Target, non-structural maintenance of chromosomes element 1 homolog from Diacronema lutheri: MVHDMHRAMLQSLLGAGEVSEDEMLALTRQLVDIYRADLATSRYRRYTSAAVNGAMVDDCVNEINHQLEFLALKVAKAHCASDGAFHYALVNLVHDDHANKGHTFMPAQIALFAKVRDEIEQNEEGAAATGVASIDVMGAENLRLDLGQGLKMDDALYQTTIEKLIAQRWLEVGGDDESEIRLGPRSVLQAQY

Starting design, a 63-residue minibinder: MTKKEKLKKIFKDYEFDSNLIPRNAKRVAKSKSKKYKITPEELEELYKQISKQFKYLFGPIFN

Predicted structure:
Amino acid sequence: MVHDMHRAMLQSLLGAGEVSEDEMLALTRQLVDIYRADLATSRYRRYTSAAVNGAMVDDCVNEINHQLEFLALKVAKAHCASDGAFHYALVNLVHDDHANKGHTFMPAQIALFAKVRDEIEQNEEGAAATGVASIDVMGAENLRLDLGQGLKMDDALYQTTIEKLIAQRWLEVGGDDESEIRLGPRSVLQAQY
Amino acid sequence: MTKKEKLKKIFKDYEFDSNLIPRNAKRVAKSKSKKYKITPEELEELYKQISKQFKYLFGPIFN
Repeated sequence: MVHDMHRAMLQSLLGAGEVSEDEMLALTRQLVDIYRADLATSRYRRYTSAAVNGAMVDDCVNEINHQLEFLALKVAKAHCASDGAFHYALVNLVHDDHANKGHTFMPAQIALFAKVRDEIEQNEEGAAATGVASIDVMGAENLRLDLGQGLKMDDALYQTTIEKLIAQRWLEVGGDDESEIRLGPRSVLQAQY
Repeated sequence: MTKKEKLKKIFKDYEFDSNLIPRNAKRVAKSKSKKYKITPEELEELYKQISKQFKYLFGPIFN
């Protein structure tokens, strides 16, 4: 069993979607401080705010992942080329877009994301030019016209969908004047499993 | 600030769907049942164990 500090860390990752390594260090430092008295009387008494570093973060992640294995979940760590840093996210090892998004997105929104992701992954020209695969904003909007039967998306729903996917870090905007859409860190981490 | 107030700041405003645990537990149990070729009684016990672990990890921590 893990400490309530580990449970708080896991639940923070769920709410945030993903965090950078610097955000993870800051989160770990805050939680260790909050749970200082409780940790001091536990097998985690070496977890102090002054001792927080990458090795302690990884130790916490390993403890959490032992508990998540039975659930086919994992706190993943991967290098993200877009910013050159490591990121952490809770990922689902049973691959299903509905499992990852079905609690906050409607079917049409999930279908749009799948189309955008597939188009980004097929765009080798974008990857060669920037080192990061992307599509243009107009190309992404046009994909709503081919979501499949029974799925419709008007302009307002499209805008809400893109904003929500960016806010939850599934997508991100890049390029000059925000003209390109690329996979966000959460999508990058999920794709590796 | 109290422990609860500090934790509330860290968690930010997010929507938690109370049906998340049963939906994911059912999906995981089905995936494992295909992998291990288990009986219906074993599947029900597996679902209960997965649900218990979900509730442990993702249940309330504001005490």

The binder's first helix lies against target Ala8, Gln11, Ser12, Ile34 and Tyr35. Its second and third helices meet target Phe70 and Leu71, and the end of the third reaches a leucine-rich patch beside target Arg7 and Gln11. Every structure and binding verdict here comes from prediction, with nothing measured. Mutations are always in the binder, and each variant is compared with the parent, the best design so far.

## Variant 1

The mutations are Lys3Phe, Ile10Thr and Phe58Asn. Lys3 forms a salt bridge with target Asp38, Ile10 touches target Gln30 and Leu31, and Phe58 nestles among target Leu10, Leu14, Leu68, Leu73 and Leu90.

By the score this is far inferior, with no reliable placement on the target. A polar amide probably suits the leucine patch poorly, though the salt bridge is also removed.

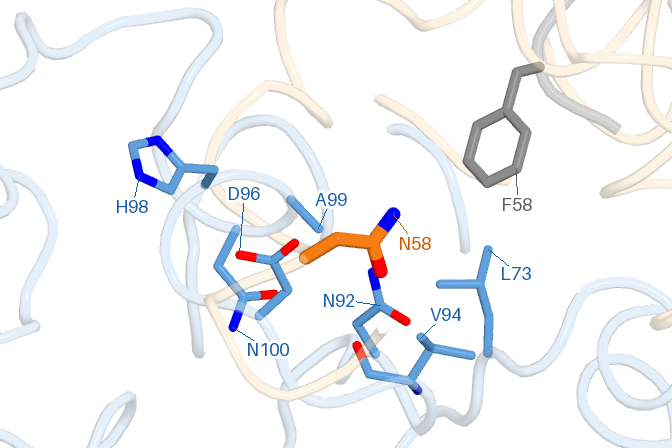
Phe58Asn in the parent's pose, with the old side chain gray, the new one orange, and target residues including Leu73, Asn92 and Val94 blue. Only one of the repeated predictions is pictured each time, with dashes for its possible hydrogen bonds; the text counts only contacts that most of the models share.

## Variant 2

Arg23Ile, Phe54Gln and Phe58Lys come together. Arg23 only grazes target Gly102 and His103, Phe54 rests on target Leu71 and Leu73, and Phe58 occupies the leucine patch.

The result is far inferior, and no convincing complex emerges. Two aromatic rings become polar side chains, which likely sacrifices hydrophobic burial and puts a charge among leucines.

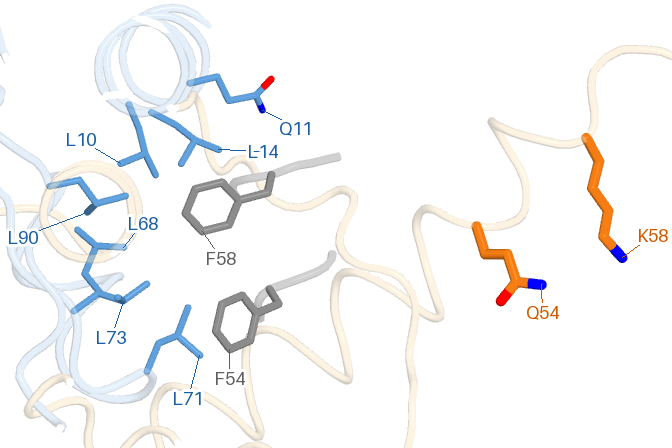
Phe58Lys and Phe54Gln in the parent's pose, near target Leu14, Leu71 and Leu73.

## Variant 3

This variant carries Phe11Leu, Asn24Asp and Arg27Lys. Phe11 contacts target Ala8, Gln11 and Ser12, Asn24 brushes target Asn92 and Ala99, and Arg27 pairs with target Asp96.

The score rates it far inferior, and its position is uncertain. The substitutions look mild, but Asp24 might be repelled by target Asp96, and lysine may replace arginine poorly.

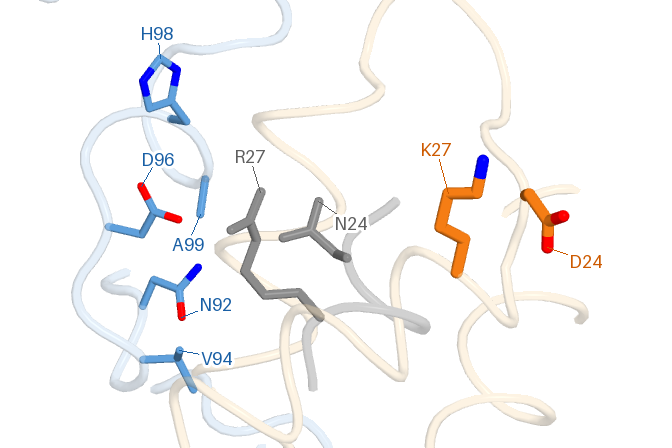
Arg27Lys and Asn24Asp in the parent's pose, near target Asn92, Val94 and Asp96.

## Variant 4

Leu7Trp alters a contact with target Ile34 and Tyr35, and Val28Tyr alters one with target Leu71.

This pair proves far inferior, without a trustworthy pose. Both replace compact aliphatic side chains with large rings, so crowding at either site is plausible.

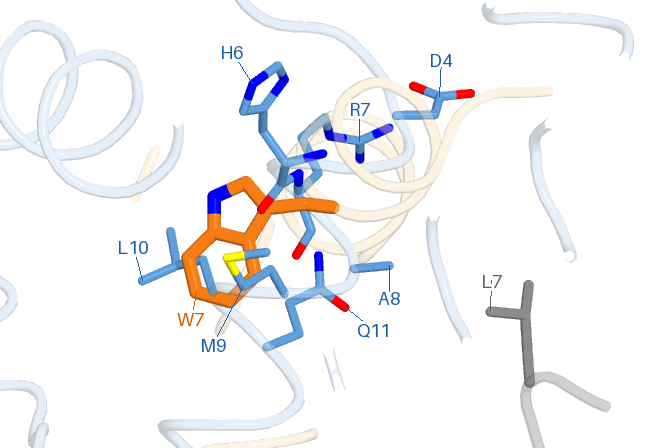
Leu7Trp in the parent's pose, near target Arg7, Ala8 and Gln11.

## Variant 5

Phe11Leu returns, now with Arg23Leu. Phe11 lies on target Ala8, Gln11 and Ser12, while Arg23 hardly reaches target Gly102 and His103.

The variant is superior by the score, and both mutations enter the parent. Leu11 keeps target Gln11 and Ser12, and Leu23 has no consistent target contact, so the contacts don't explain the gain. Leucine at 11 is evidently acceptable, which shifts suspicion in variant 3 toward the other two mutations.

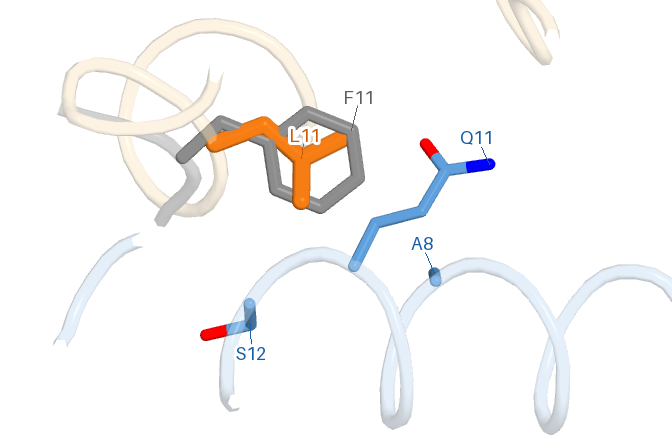
Phe11Leu beside target Ala8, Gln11 and Ser12.

## Variant 6

Next are Arg27Leu, Leu57Phe and Phe58Met. Arg27 pairs with target Asp96, Leu57 sits against target Leu10 and Gln67, and Phe58 contacts target Leu10, Leu14, Leu73 and Leu90.

The score is far inferior, and the binder finds no dependable position. Positions 57 and 58 remain hydrophobic, suggesting that shape matters there, although the change at 27 could contribute.

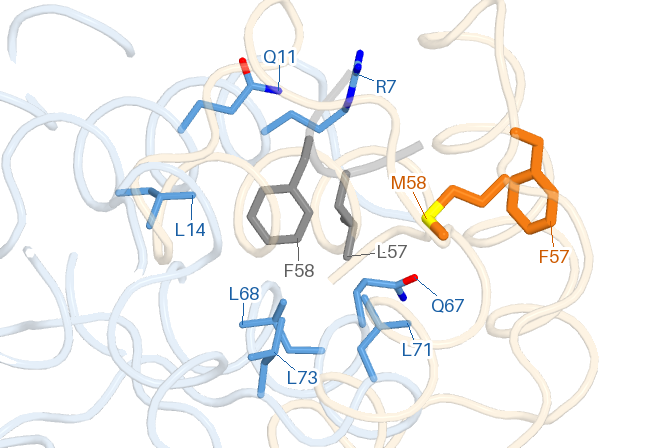
Phe58Met and Leu57Phe in the parent's pose, near target Leu14, Gln67 and Leu73.

## Variant 7

Here the mutations are Leu20Glu, Ile50Leu and Gln53Ala. Leu20 touches target His103, Ile50 touches target Phe70, and Gln53 hydrogen-bonds to target Gln67 while resting on target Leu71.

This combination comes out superior and becomes the parent. Glu20 still meets target His103, while Leu50 and Ala53 each contact target Phe70 and Leu71. Closer nonpolar packing may outweigh the lost hydrogen bonds, though no mutation is tested alone. Binder Arg27 also loses its salt bridge to target Asp96, so that pairing appears dispensable.

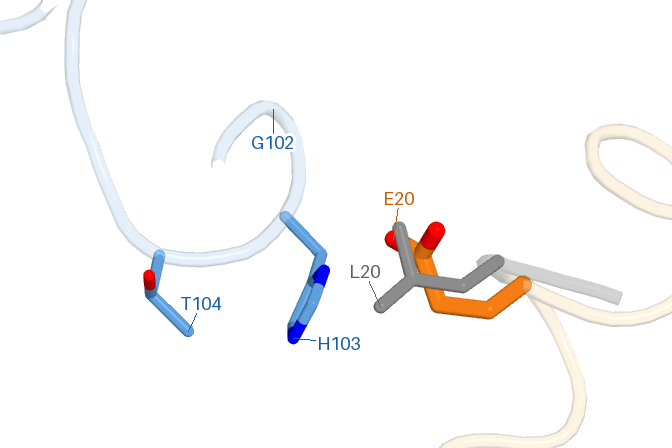
Leu20Glu beside target Gly102, His103 and Thr104.

## Variant 8

Lys6Glu, Gly59Thr and Ile61Val are applied together. Lys6 leans on target Ile34, Gly59 makes backbone hydrogen bonds to target Arg7 and Gln11, and Ile61 covers target Asp4, Arg7, Ala8 and Gln11.

The score favors this variant as superior, and all three are carried forward. Glu6 and Thr59 preserve the old contacts. Val61 sits on target Arg7 and Ala8 and adds a backbone hydrogen bond to target Gln11. The smaller side chain may let the tail settle closer, but the credit cannot be divided.

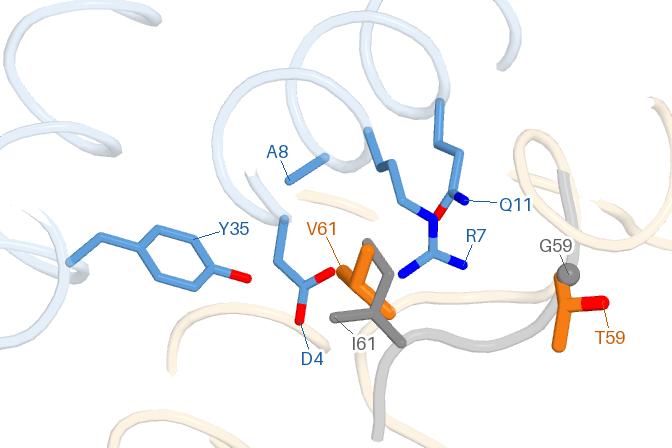
Ile61Val and Gly59Thr near target Arg7, Ala8 and Gln11.

## Variant 9

Leu57Asp accompanies Phe58Met. Leu57 contacts target Gln67 and bonds through its backbone to target Gln11, and Phe58 fills the leucine patch.

The outcome is far inferior by the score, with no credible docking. Aspartate is costly to bury beside leucines, and flexible methionine may fill the patch less well than a ring.

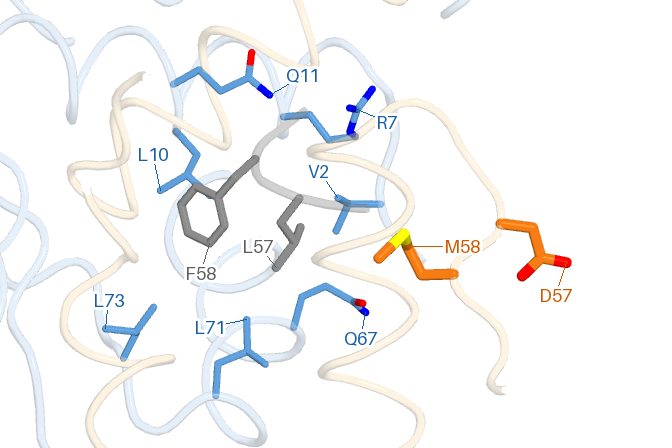
Phe58Met and Leu57Asp in the parent's pose, near target Leu10, Gln11 and Gln67.

## Variant 10

This one combines Lys32Gly, Leu46Met and Val61Ala. Lys32 and Leu46 both touch target Phe70, with Lys32 also hydrogen-bonding to its backbone. Val61 lies over target Arg7 and Ala8.

It scores as far inferior, and the pose is unresolved. Glycine removes the side-chain bond and may loosen the second helix, while alanine offers the tail less packing surface.

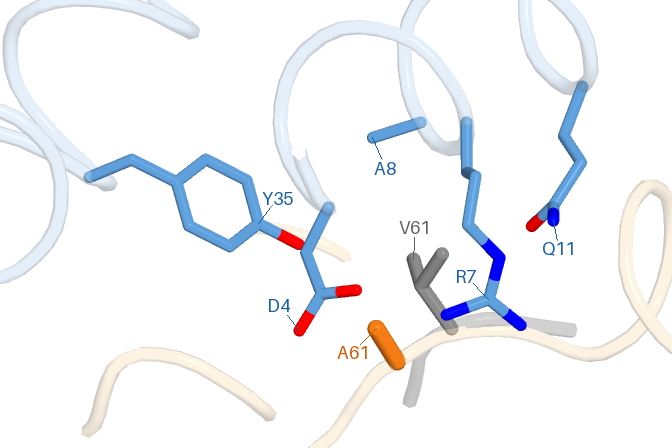
Val61Ala near target Arg7, Ala8 and Gln11.

## Variant 11

The changes are Leu11Asp, Tyr56Val and Thr59His. Leu11 contacts target Gln11 and Ser12. Tyr56 lies on target Met1 and Arg7 and hydrogen-bonds to the backbone of target Val2, while Thr59's backbone bonds to target Arg7 and Gln11.

A far inferior score follows, with no settled binding mode. Valine cannot reproduce tyrosine's reach or hydroxyl, and Asp11 puts a charge where nonpolar residues have served, so either could be responsible.

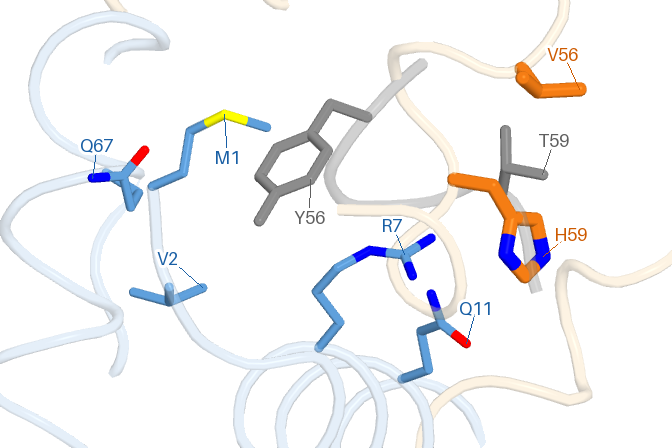
Tyr56Val and Thr59His in the parent's pose, near target Met1, Val2 and Arg7.

## Variant 12

Phe58Tyr adds a hydroxyl to the ring in the leucine patch. Pro60Gln replaces a residue that only skims target Arg7 and Gln11.

The variant is far inferior and cannot be placed with confidence. The leucine side chains offer that hydroxyl no partner, a likely penalty, but losing proline could also slacken the tail.

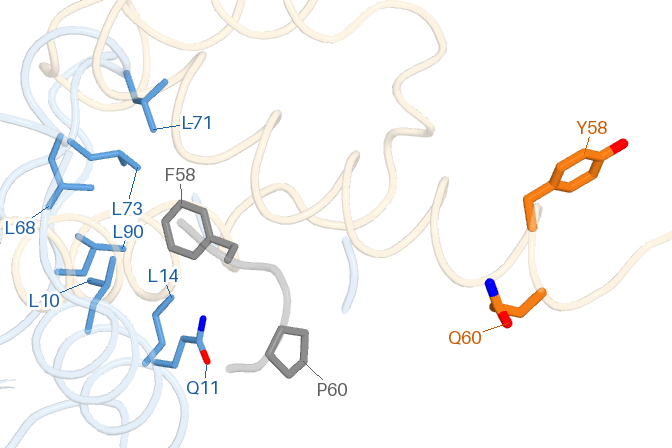
Phe58Tyr and Pro60Gln in the parent's pose, near target Leu10, Leu14 and Leu90.

## Variant 13

Lys32Arg, Phe54Tyr and Tyr56Arg change residues that contact target Phe70, Leu71, and Met1 and Arg7, respectively.

By the score, the trio is far inferior, and the modelled complex is unreliable. Arg56 would bring positive charge next to target Arg7, and Tyr54 would add a polar group near target Leu71. Both are plausible costs.

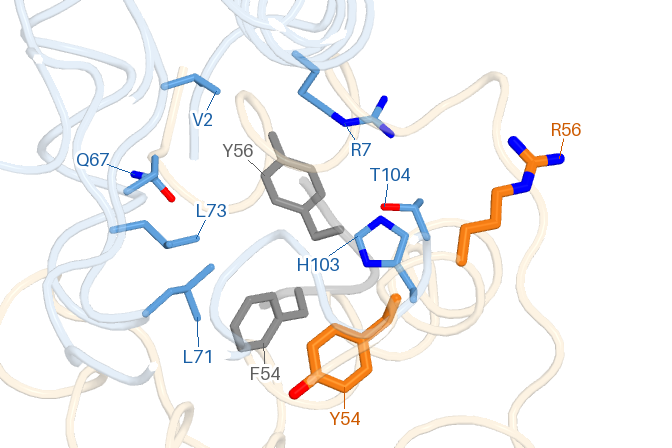
Tyr56Arg and Phe54Tyr in the parent's pose, near target Arg7, Gln67 and Leu71.

## Variant 14

Lys3Glu, Glu20Gln and Val61Leu come next. Lys3 touches target Ile34 and pairs with target Asp38, Glu20 meets target His103, and Val61 covers target Arg7 and Ala8.

This scores as far inferior, and the binder shifts position. Glu3 and Leu61 make no lasting target contact, Gln20 just grazes target His103, and binder Lys32 loses its bond to target Phe70. Repulsion between Glu3 and target Asp38 is a reasonable suspect, as is leucine's different shape in the tail.

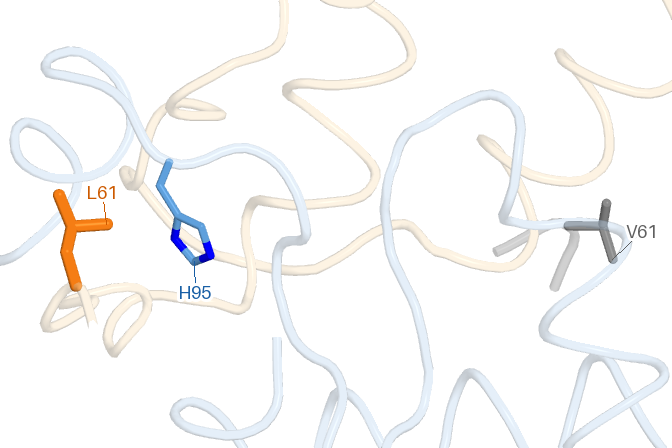
Val61Leu near target His95, with the parent overlaid on the variant's pose.

## Variant 15

Lys32Arg, Gln49Leu and Leu50Ile all change residues touching target Phe70. Leu50 also reaches target Leu71.

The score is again far inferior, with no clear pose. Isoleucine at 50 was tolerated in earlier parents, which points toward Arg32, Leu49 or the combination disturbing the fit around target Phe70.

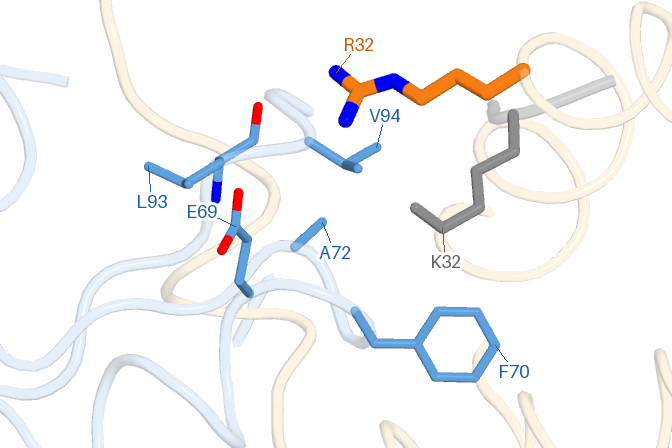
Lys32Arg in the parent's pose, near target Glu69, Phe70 and Ala72.

## Variant 16

The mutations are Lys3Arg, Val28Ala and Leu50Phe. Lys3 contacts target Ile34 and Asp38, Val28 rests on target Leu71, and Leu50 spans target Phe70 and Leu71.

The variant ranks as far inferior by the score. Arg3 keeps the salt bridge, adds target Tyr35 and bonds to the backbone of target Ile34, and Phe50 retains both partners. However, Ala28 scarcely reaches target Leu71, and binder Lys32 loses its bond to target Phe70. Poorer fit there may outweigh the added contacts.

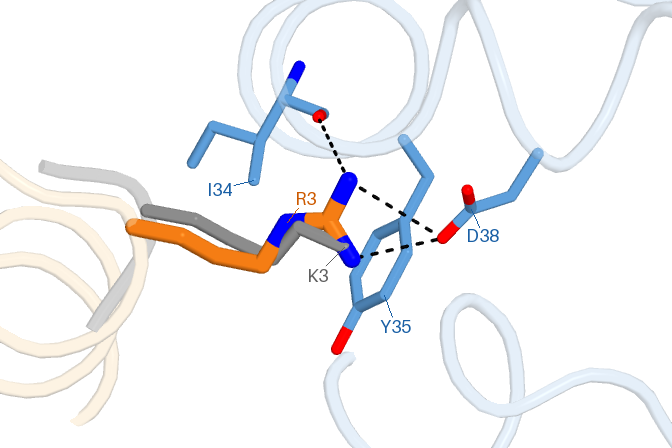
Lys3Arg beside target Ile34, Tyr35 and Asp38.

## What the target wants

The best design is variant 8, far superior to the start by the score and with a confidently predicted interface: MTKKEELKKILKDYEFDSNEIPLNAKRVAKSKSKKYKITPEELEELYKQLSKAFKYLFTPVFN

It carries Lys6Glu, Phe11Leu, Leu20Glu, Arg23Leu, Ile50Leu, Gln53Ala, Gly59Thr and Ile61Val.

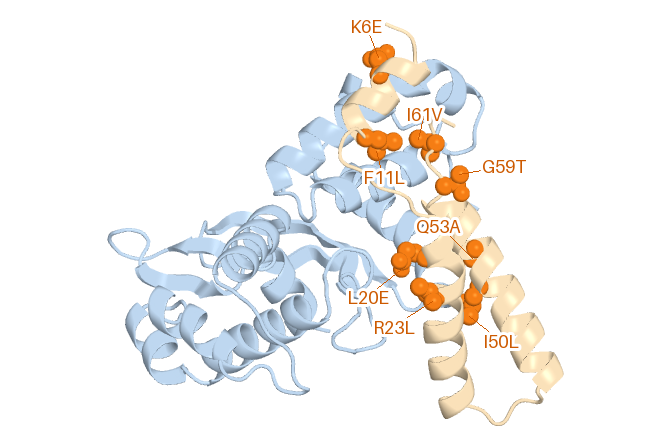
The final complex, with the target pale blue, the binder pale orange and side chains that differ from the start as orange spheres.

Since mutations always came in groups, the preferences at single positions are inferences. The predictions favor phenylalanine at binder position 58, among target Leu10, Leu14, Leu73 and Leu90; every variant replacing it fares much worse. Around target Phe70 and Leu71, they favor nonpolar packing from binder Val28, Leu46, Leu50, Ala53 and Phe54, with Lys32 supplying a hydrogen bond.

At target Arg7 and Gln11, they favor backbone hydrogen bonds from binder Tyr56, Leu57, Thr59 and Val61, with an aromatic ring at 56 and a compact branched side chain at 61. On the first helix, they favor leucines at 7 and 11 and a positive residue at 3 facing target Asp38.

The predictions disfavor polar or charged groups in the leucine patch, like charges facing target Arg7 or Asp38, and large rings replacing the binder's aliphatic contacts at 7, 28, 50 and 57.